# Minibinder design against a DUF7684 domain

The target is a DUF7684 domain-containing protein from Cytophagia.

Target sequence: MKFLGTYLRTEREVYYASTKDQNWEKDLPIDNWLLVAIVDQEDEQLWEQVTEVCLNHHVTYICTLGKACEKLHDWFDESILIRRFNLGLPTDHENDFEYEPMTTWHNQFEEGFWFALNTAYDEYVDINKVICIDMTHEEHSELLSELLFKINEGGLPSD

Starting binder sequence: MVKVNKDQLFKLAMAIEVLADQEPDEEEIIDYVRENPDYFEGFTDEEIIYMVLKKIDGLAEAIQ

In silico complex, binder last:
């Protein structure tokens, strides 16, 4: 897992991993972390794997980016509900956020990353780490590192 | 850059929701910030305007 830097305002440490690496989940935190998932294509087997690992590691907040971000967001929401049902937990509350991670999806890459650093929060759990999981065939670590530097200087996302 | 913890993010989120519900213009946003500076500590006027406008857009999408 590659360290990209610390966002100074929220003191969130930012890391990057790619699902192309066999051991991408090795150093994944077990608490106090937010997922930034970068996804461009549907891949049911990969999505099942990533979702299972992240939920088993107690992800606090999930932000999805990329061409398939809305579909992965829906996948996470459905998986959270099914997991709670299989565990015998309450599943019939519409406005109760205390039992599950929050999920958001972002059509604009820079806005979603800015949101993860600045806006995403949980009422009860500190978010100390942002883990960017690249589920694409591309390499986004340099792009994210440059964006983090720009945001640390006070830059706003481009419209 | 001023450090912001989760308690400050909670205050900010509450203020952004109240303000976005009124669908204000930029001038109205700035006036509200000046009247309630503690809720926006750590963020610039430009950042606050950005967050309010994005919240308004997000509310429209969520209602569908």
């Amino acid at each position: 897992m590659k360290f990209l830097g610390t966002y100074l305002r929220t003191e969130r440490e930012v890391y990057y991993a790619s699902t192309k690496d066999q051991n991408w989940e090795k150093d994944l935190p077990i608490d106090n972390w937010l997922l930034v998932a970068i996804v461009d294509q549907e891949d049911e087997q990969l999505w099942e794997q990533v979702t299972e690992v992240c939920l088993n590691h107690h992800v606090t907040y999930i932000c999805t980016l990329g061409k398939a971000c809305e579909k992965l967001h829906d996948w996470f929401d459905e998986s959270i509900l099914i997991r709670r049902f299989n565990l015998g937990l309450p599943t019939d509350h519409e406005n109760d956020f205390e039992y599950e991670p929050m999920t958001t999806w972002h059509n604009q890459f820079e806005e979603g990353f800015w949101f993860a650093l600045n806006t995403a929060y949980d009422e009860y759990v500190d978010i100390n780490k942002v883990i960017c999981i690249d589920m694409t065939h591309e390499e986004h670590s340099e792009l994210l590192s440059e964006l983090l530097f720009k945001i640390n200087e006070g830059g706003l996302p481009s419209d | 850059m001023v450090k912001v913890n989760k308690d400050q993010l909670f205050k900010l989120a509450m203020a952004i929701e109240v303000l976005a519900d009124q669908e204000p213009d930029e001038e109205e946003i700035i006036d509200y910030v000046r009247e309630n500076p503690d809720y926006f500590e750590g963020f610039t006027d430009e950042e606050i305007i950005y967050m309010v406008l994005k919240k308004i857009d997000g509310l429209a999408e969520a209602i569908q």

All structures and outcomes described here are model predictions, not experimental measurements.

Variant 1. V2T, L9K and E47F together are predicted to destabilize the complex severely. In the starting binder, V2 grazes the target's R9, L9 rests against its Y121, and E47 forms a salt bridge with its R9 while touching its W114. The variant has no reliable pose. Removing the bridge or charging a hydrophobic contact could each be responsible. The starting design remains the current lead.

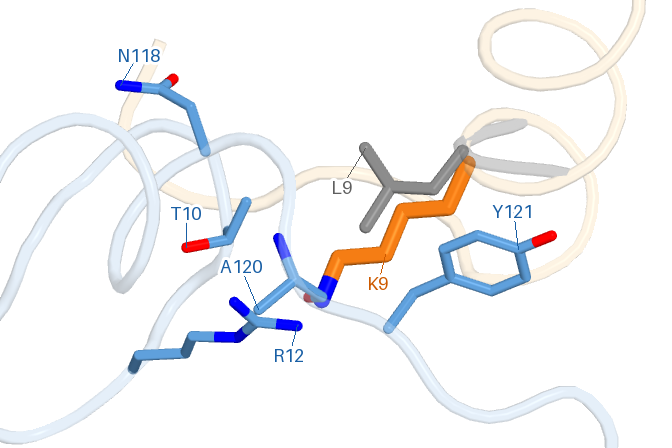
L9K, overlaid on the earlier pose near target R12, N118 and Y121, with the old side chain gray, the new one orange and target residues blue. In every panel, a dashed line is a polar contact in that particular model; the text goes by what most predictions agree on, which may be fewer bonds.

Variant 2. For K6P, E46K and M51L, the predicted effect is negative, and the edits are dropped. Binder K6 pairs with target D126, E46 lies against target L156, and M51 against target W114. Proline cannot keep that charge pair, but without a dependable pose the loss cannot be traced to one edit.

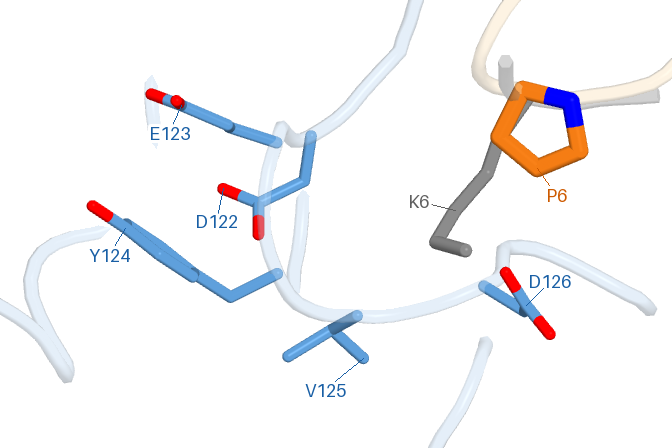
K6P beside target residues D122 to D126.

Variant 3. Combining K3E with E47D is predicted to impair binding greatly. The binder cannot be placed with confidence, and neither edit is kept. Both touch salt bridges: K3E puts a negative charge opposite target E11, while the shorter aspartate at binder position 47 may struggle to reach target R9.

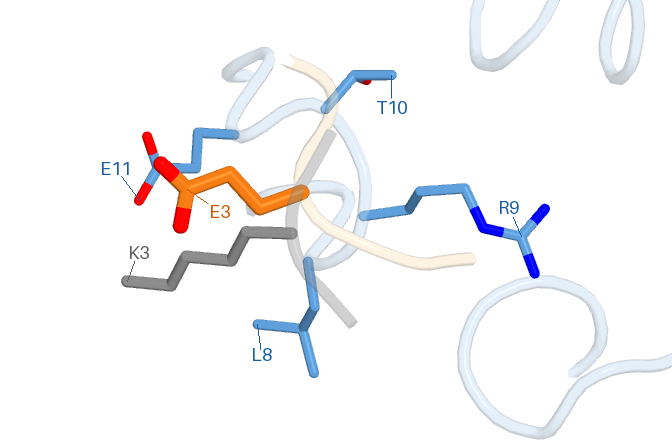
K3E, overlaid on the earlier pose, with target L8, R9, T10 and E11.

Variant 4. M51I is predicted to stabilize the complex. Like methionine, isoleucine sits against target W114 from the binder's third helix, and binder K54 now gains a hydrogen bond to target Q108. The more rigid, branched side chain may seat this helix better. This variant becomes the current lead.

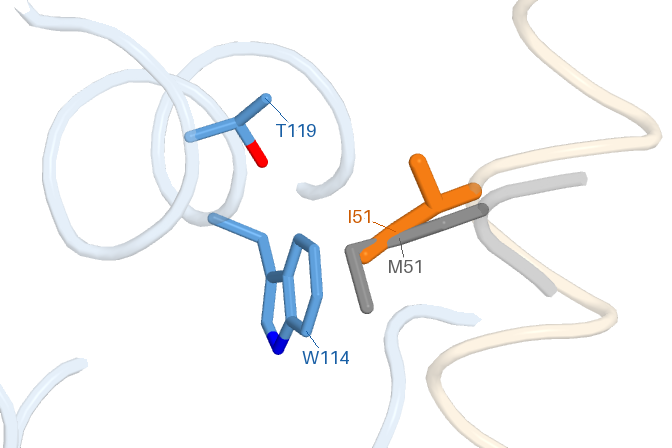
M51I with target W114 and T119.

Variant 5. K54R leaves predicted binding essentially unchanged. Lysine touches target E111, hydrogen bonds to target Q108 and forms a salt bridge with target D159. Arginine gives up the latter two interactions and bridges to E111 instead, apparently an even trade. The current lead keeps K54.

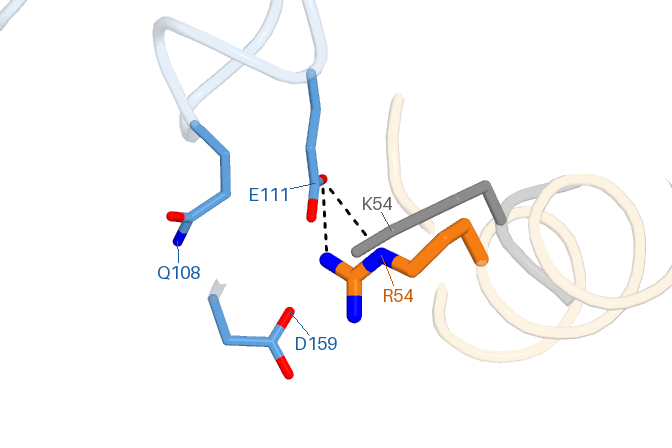
K54R among target Q108, E111 and D159.

Variant 6. With A13N, the predicted effect is strongly positive. Alanine, in the binder's first helix, simply rests on target Y121. Asparagine keeps that contact and adds a hydrogen bond to the backbone of target T119. Satisfying a backbone polar group at little cost in bulk probably explains the gain, and N13 is carried forward.

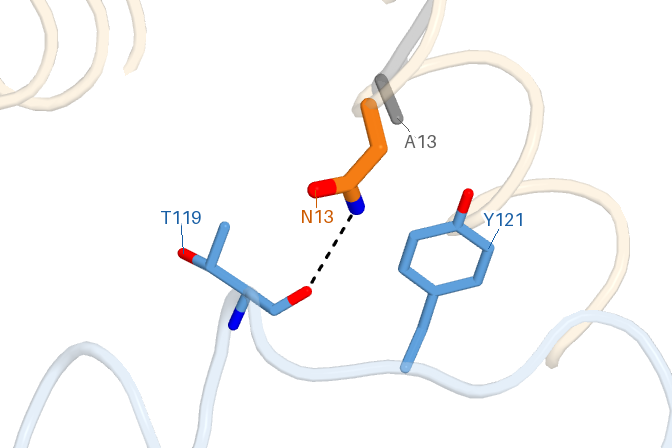
A13N next to target T119 and Y121.

Variant 7. E17D, E26D and E41K are jointly predicted to improve binding. These binder positions, in the first helix, second helix and a loop respectively, make no lasting contact with the target before or after, so the contacts do not explain the gain. All three edits join the current lead.

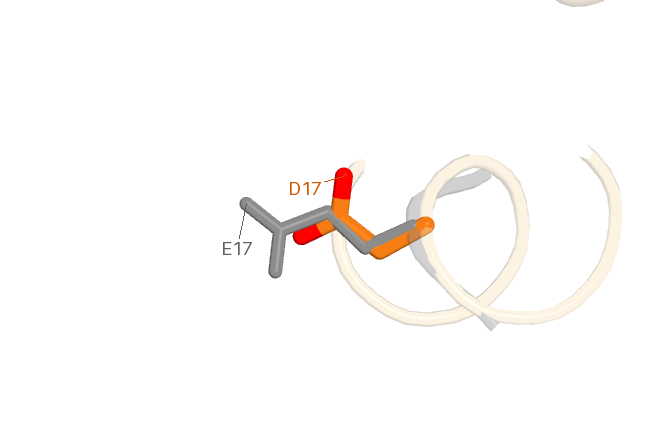
E17D, with no target residue close enough to draw.

Variant 8. N13I, F43E and I51F have a large negative predicted effect and are discarded. No trustworthy pose emerges. Isoleucine cannot make binder N13's hydrogen bond to target T119, glutamate removes the ring lying against target R9 and N118, and phenylalanine may crowd target W114. Their separate costs are unknown.

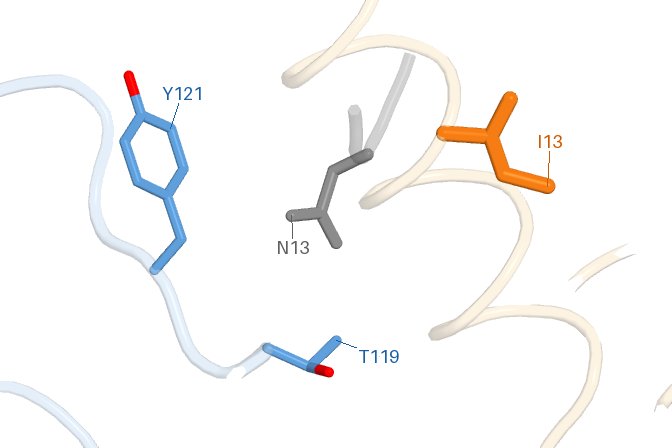
N13I beside target T119 and Y121.

Variant 9. The set K6G, N13H and I51E is predicted to destabilize the complex sharply. Its pose is uncertain, and the current lead stands. Glycine removes the side chain running along target E123 to D126, histidine may not reproduce the bond to target T119, and glutamate brings charge to the nonpolar contact with target W114. Any of these might contribute.

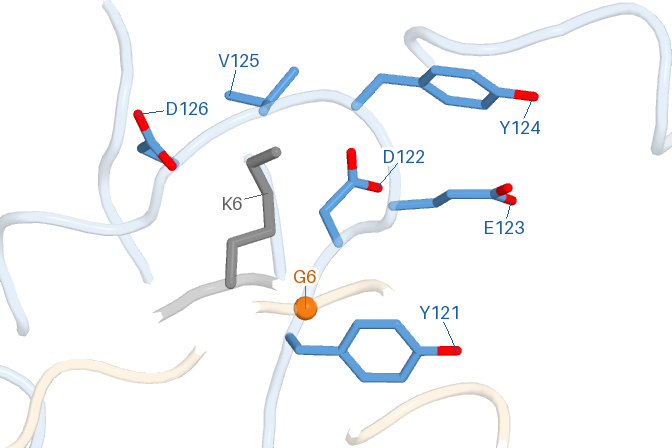
K6G, overlaid on the earlier pose, along target Y121 to D126.

Variant 10. Binding is predicted to be heavily impaired by L9F, E47K and E61S, which are not retained. In the current lead, L9 meets target Y121, E47 pairs with target R9, and E61 hydrogen bonds to target N107. The variant cannot be reliably positioned. Lysine facing arginine is a plausible cause, though the other edits may matter too.

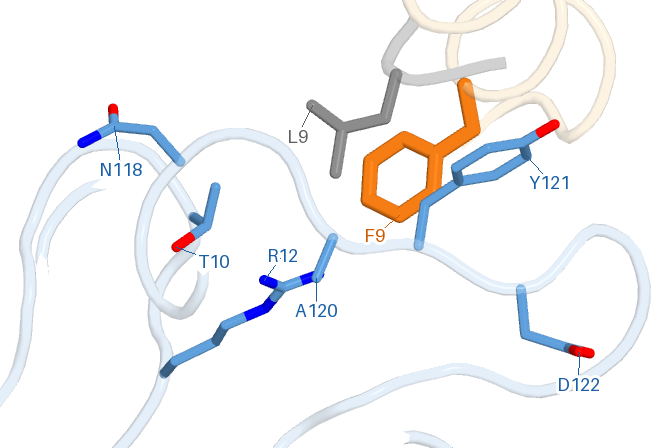
L9F, overlaid on the earlier pose, near target R12, N118 and Y121.

Variant 11. For M1Q, K3L and E47F, the predicted effect is strongly negative, and the current lead is unchanged. Binder M1 normally lies against target Y7, R9 and N152, while K3 and E47 pair with target E11 and R9. Losing both salt bridges could explain why no convincing pose remains.

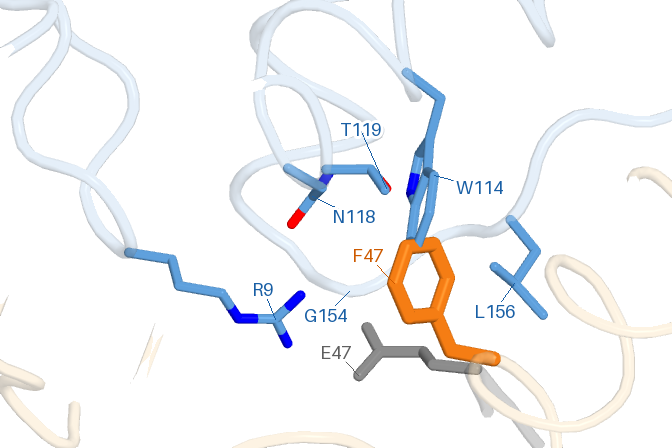
E47F, overlaid on the earlier pose, near target R9, W114 and L156.

Variant 12. K6L, G42Y and Y50W are predicted to destabilize the complex markedly and are set aside. Binder K6 lines the target loop around D126, the backbone of G42 hydrogen bonds to target R9, and Y50 contacts target E111, W114, L156 and P157. The larger rings might distort the glycine loop or overfill Y50's site, but the pose is too uncertain to tell.

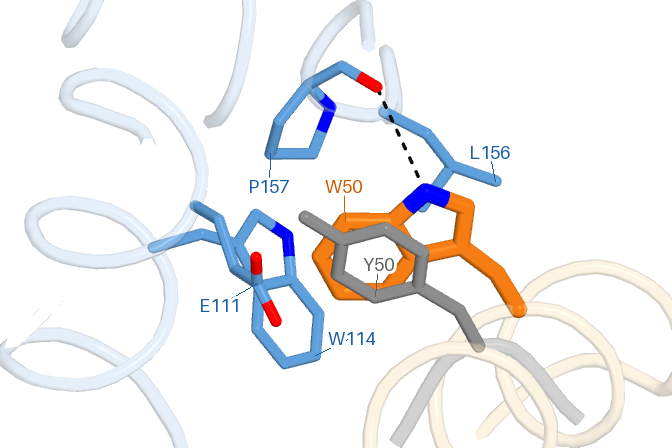
Y50W with target E111, W114, L156 and P157.

Variant 13. E47Y alone is predicted to impair binding severely, so glutamate stays. Tyrosine might seem suited to the neighboring target W114 and L156, but it cannot form the salt bridge with target R9, and no reliable pose survives. This suggests that the bridge is central. It also fits the earlier variants with phenylalanine, lysine or aspartate here, although those carry other edits.

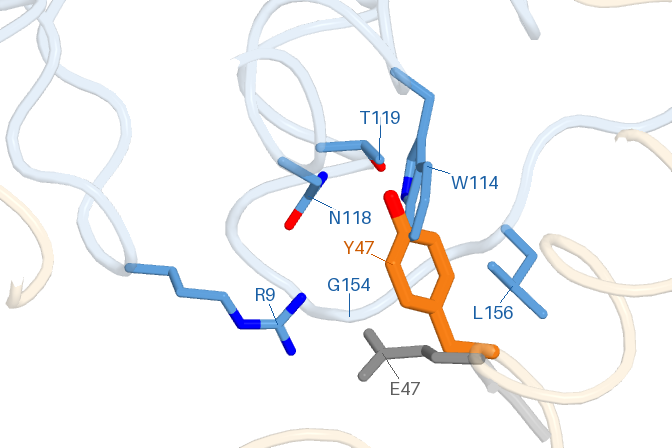
E47Y, overlaid on the earlier pose, near target R9, W114 and L156.

Variant 14. The predicted effect of E46F is negative. Glutamate, in the binder's third helix, lies against target L156, whereas phenylalanine only brushes it. The added hydrophobic surface seems to find no useful fit, and E46 is retained.

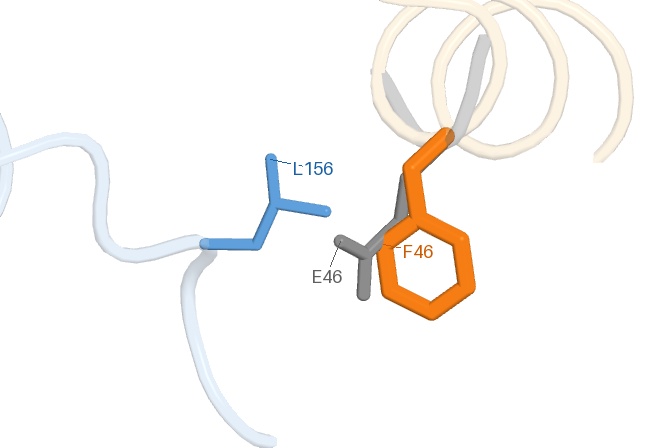
E46F beside target L156.

Variant 15. K11L with A15G is predicted to stabilize the complex. Both sit in the binder's first helix, and neither has a persistent target contact in either form. The benefit may be indirect, and cannot be assigned to one edit. Both pass into the current lead.

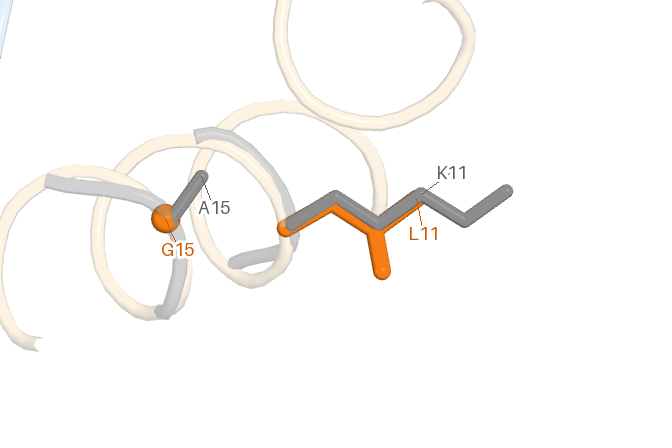
K11L and A15G, with no target residue near enough to show.

Variant 16. E46K is predicted to impair binding and is not adopted. Lysine still touches target L156, but binder K54 loses its hydrogen bond to target Q108 and gains a salt bridge with target E111. Since phenylalanine also fares worse, glutamate's negative charge may matter here beyond its contact with L156.

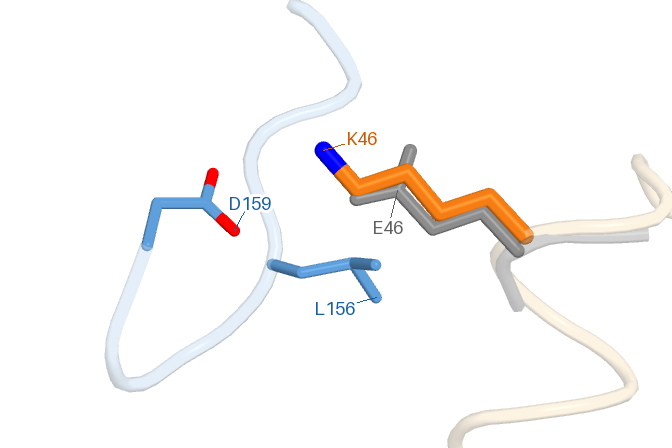
E46K with target L156 and D159.

Variant 17. Together, V2E, K55R and D57E have a positive predicted effect and are carried forward. Binder position 2 still only grazes target R9. In the third helix, R55 now lightly touches target F115 and T119, and E57 just reaches target Q108. Binder K6 also gains a backbone hydrogen bond to target D126. These small additions may add up, though no edit is tested separately.

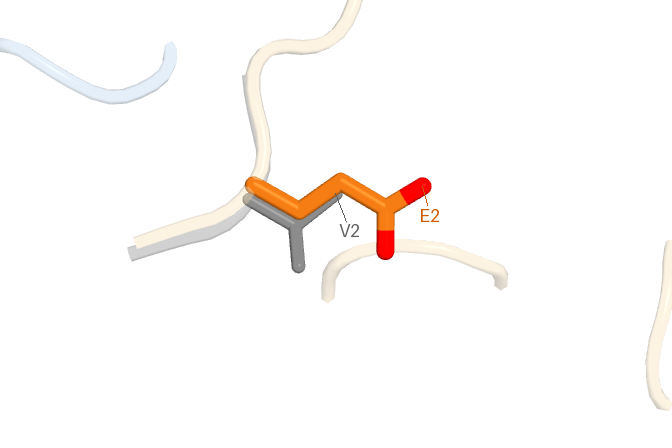
V2E, with no target residue close enough to include.

Variant 18. K6P on its own is predicted to destabilize the complex, so lysine stays. K6 lies along target Y124, V125 and D126, with a backbone hydrogen bond to D126. Proline, which is short and lacks a backbone NH, keeps only a contact with D126. A new contact between binder F10 and target E123 apparently does not compensate.

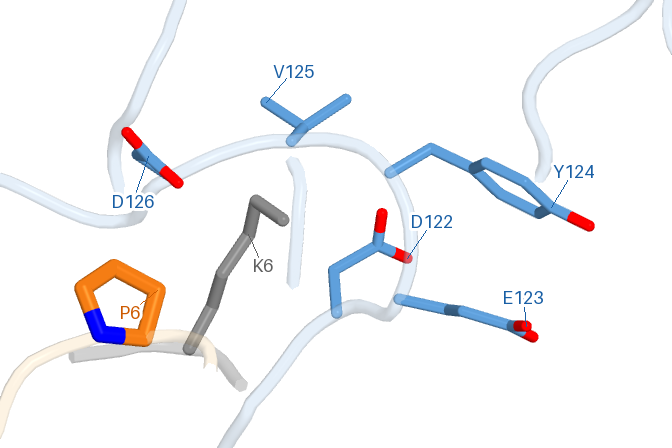
K6P against target residues D122 to D126.

The best design overall is variant 17, which has a confidently modelled interface and is predicted to bind far better than the start. It carries V2E, K11L, A13N, A15G, E17D, E26D, E41K, M51I, K55R and D57E.

Final binder sequence: MEKVNKDQLFLLNMGIDVLADQEPDDEEIIDYVRENPDYFKGFTDEEIIYIVLKRIEGLAEAIQ

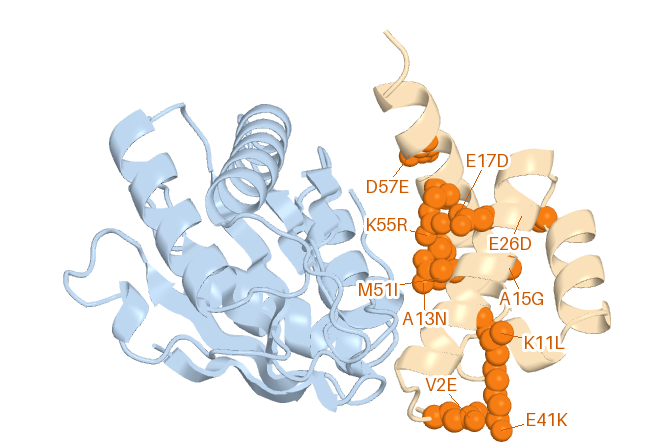
The final complex, with the target pale blue, the binder pale orange and side chains that differ from the start as orange spheres.

The predictions favor a binder that surrounds target R9, with glutamate at position 47 for the salt bridge, backbone hydrogen bonds from V4 and G42, and packing from M1 and F43. Target W114 is best met by isoleucine at binder position 51, beside Y50, which also covers target L156 and P157. Target Y121 is contacted by hydrophobic L9 and F10 and by asparagine at position 13, whose added bond to the target T119 backbone accompanies the largest predicted gain from a single edit.

Around these sites, the favored design keeps K3 opposite target E11, K6 along the target loop at D126, E46 against target L156 and E61 by target N107. Lysine and arginine serve about equally at binder position 54, near target E111. The predictions argue most clearly against replacing binder E47, and also against proline at position 6 and phenylalanine or lysine at position 46. The other unfavorable edits appear only in combinations, so their individual effects remain open.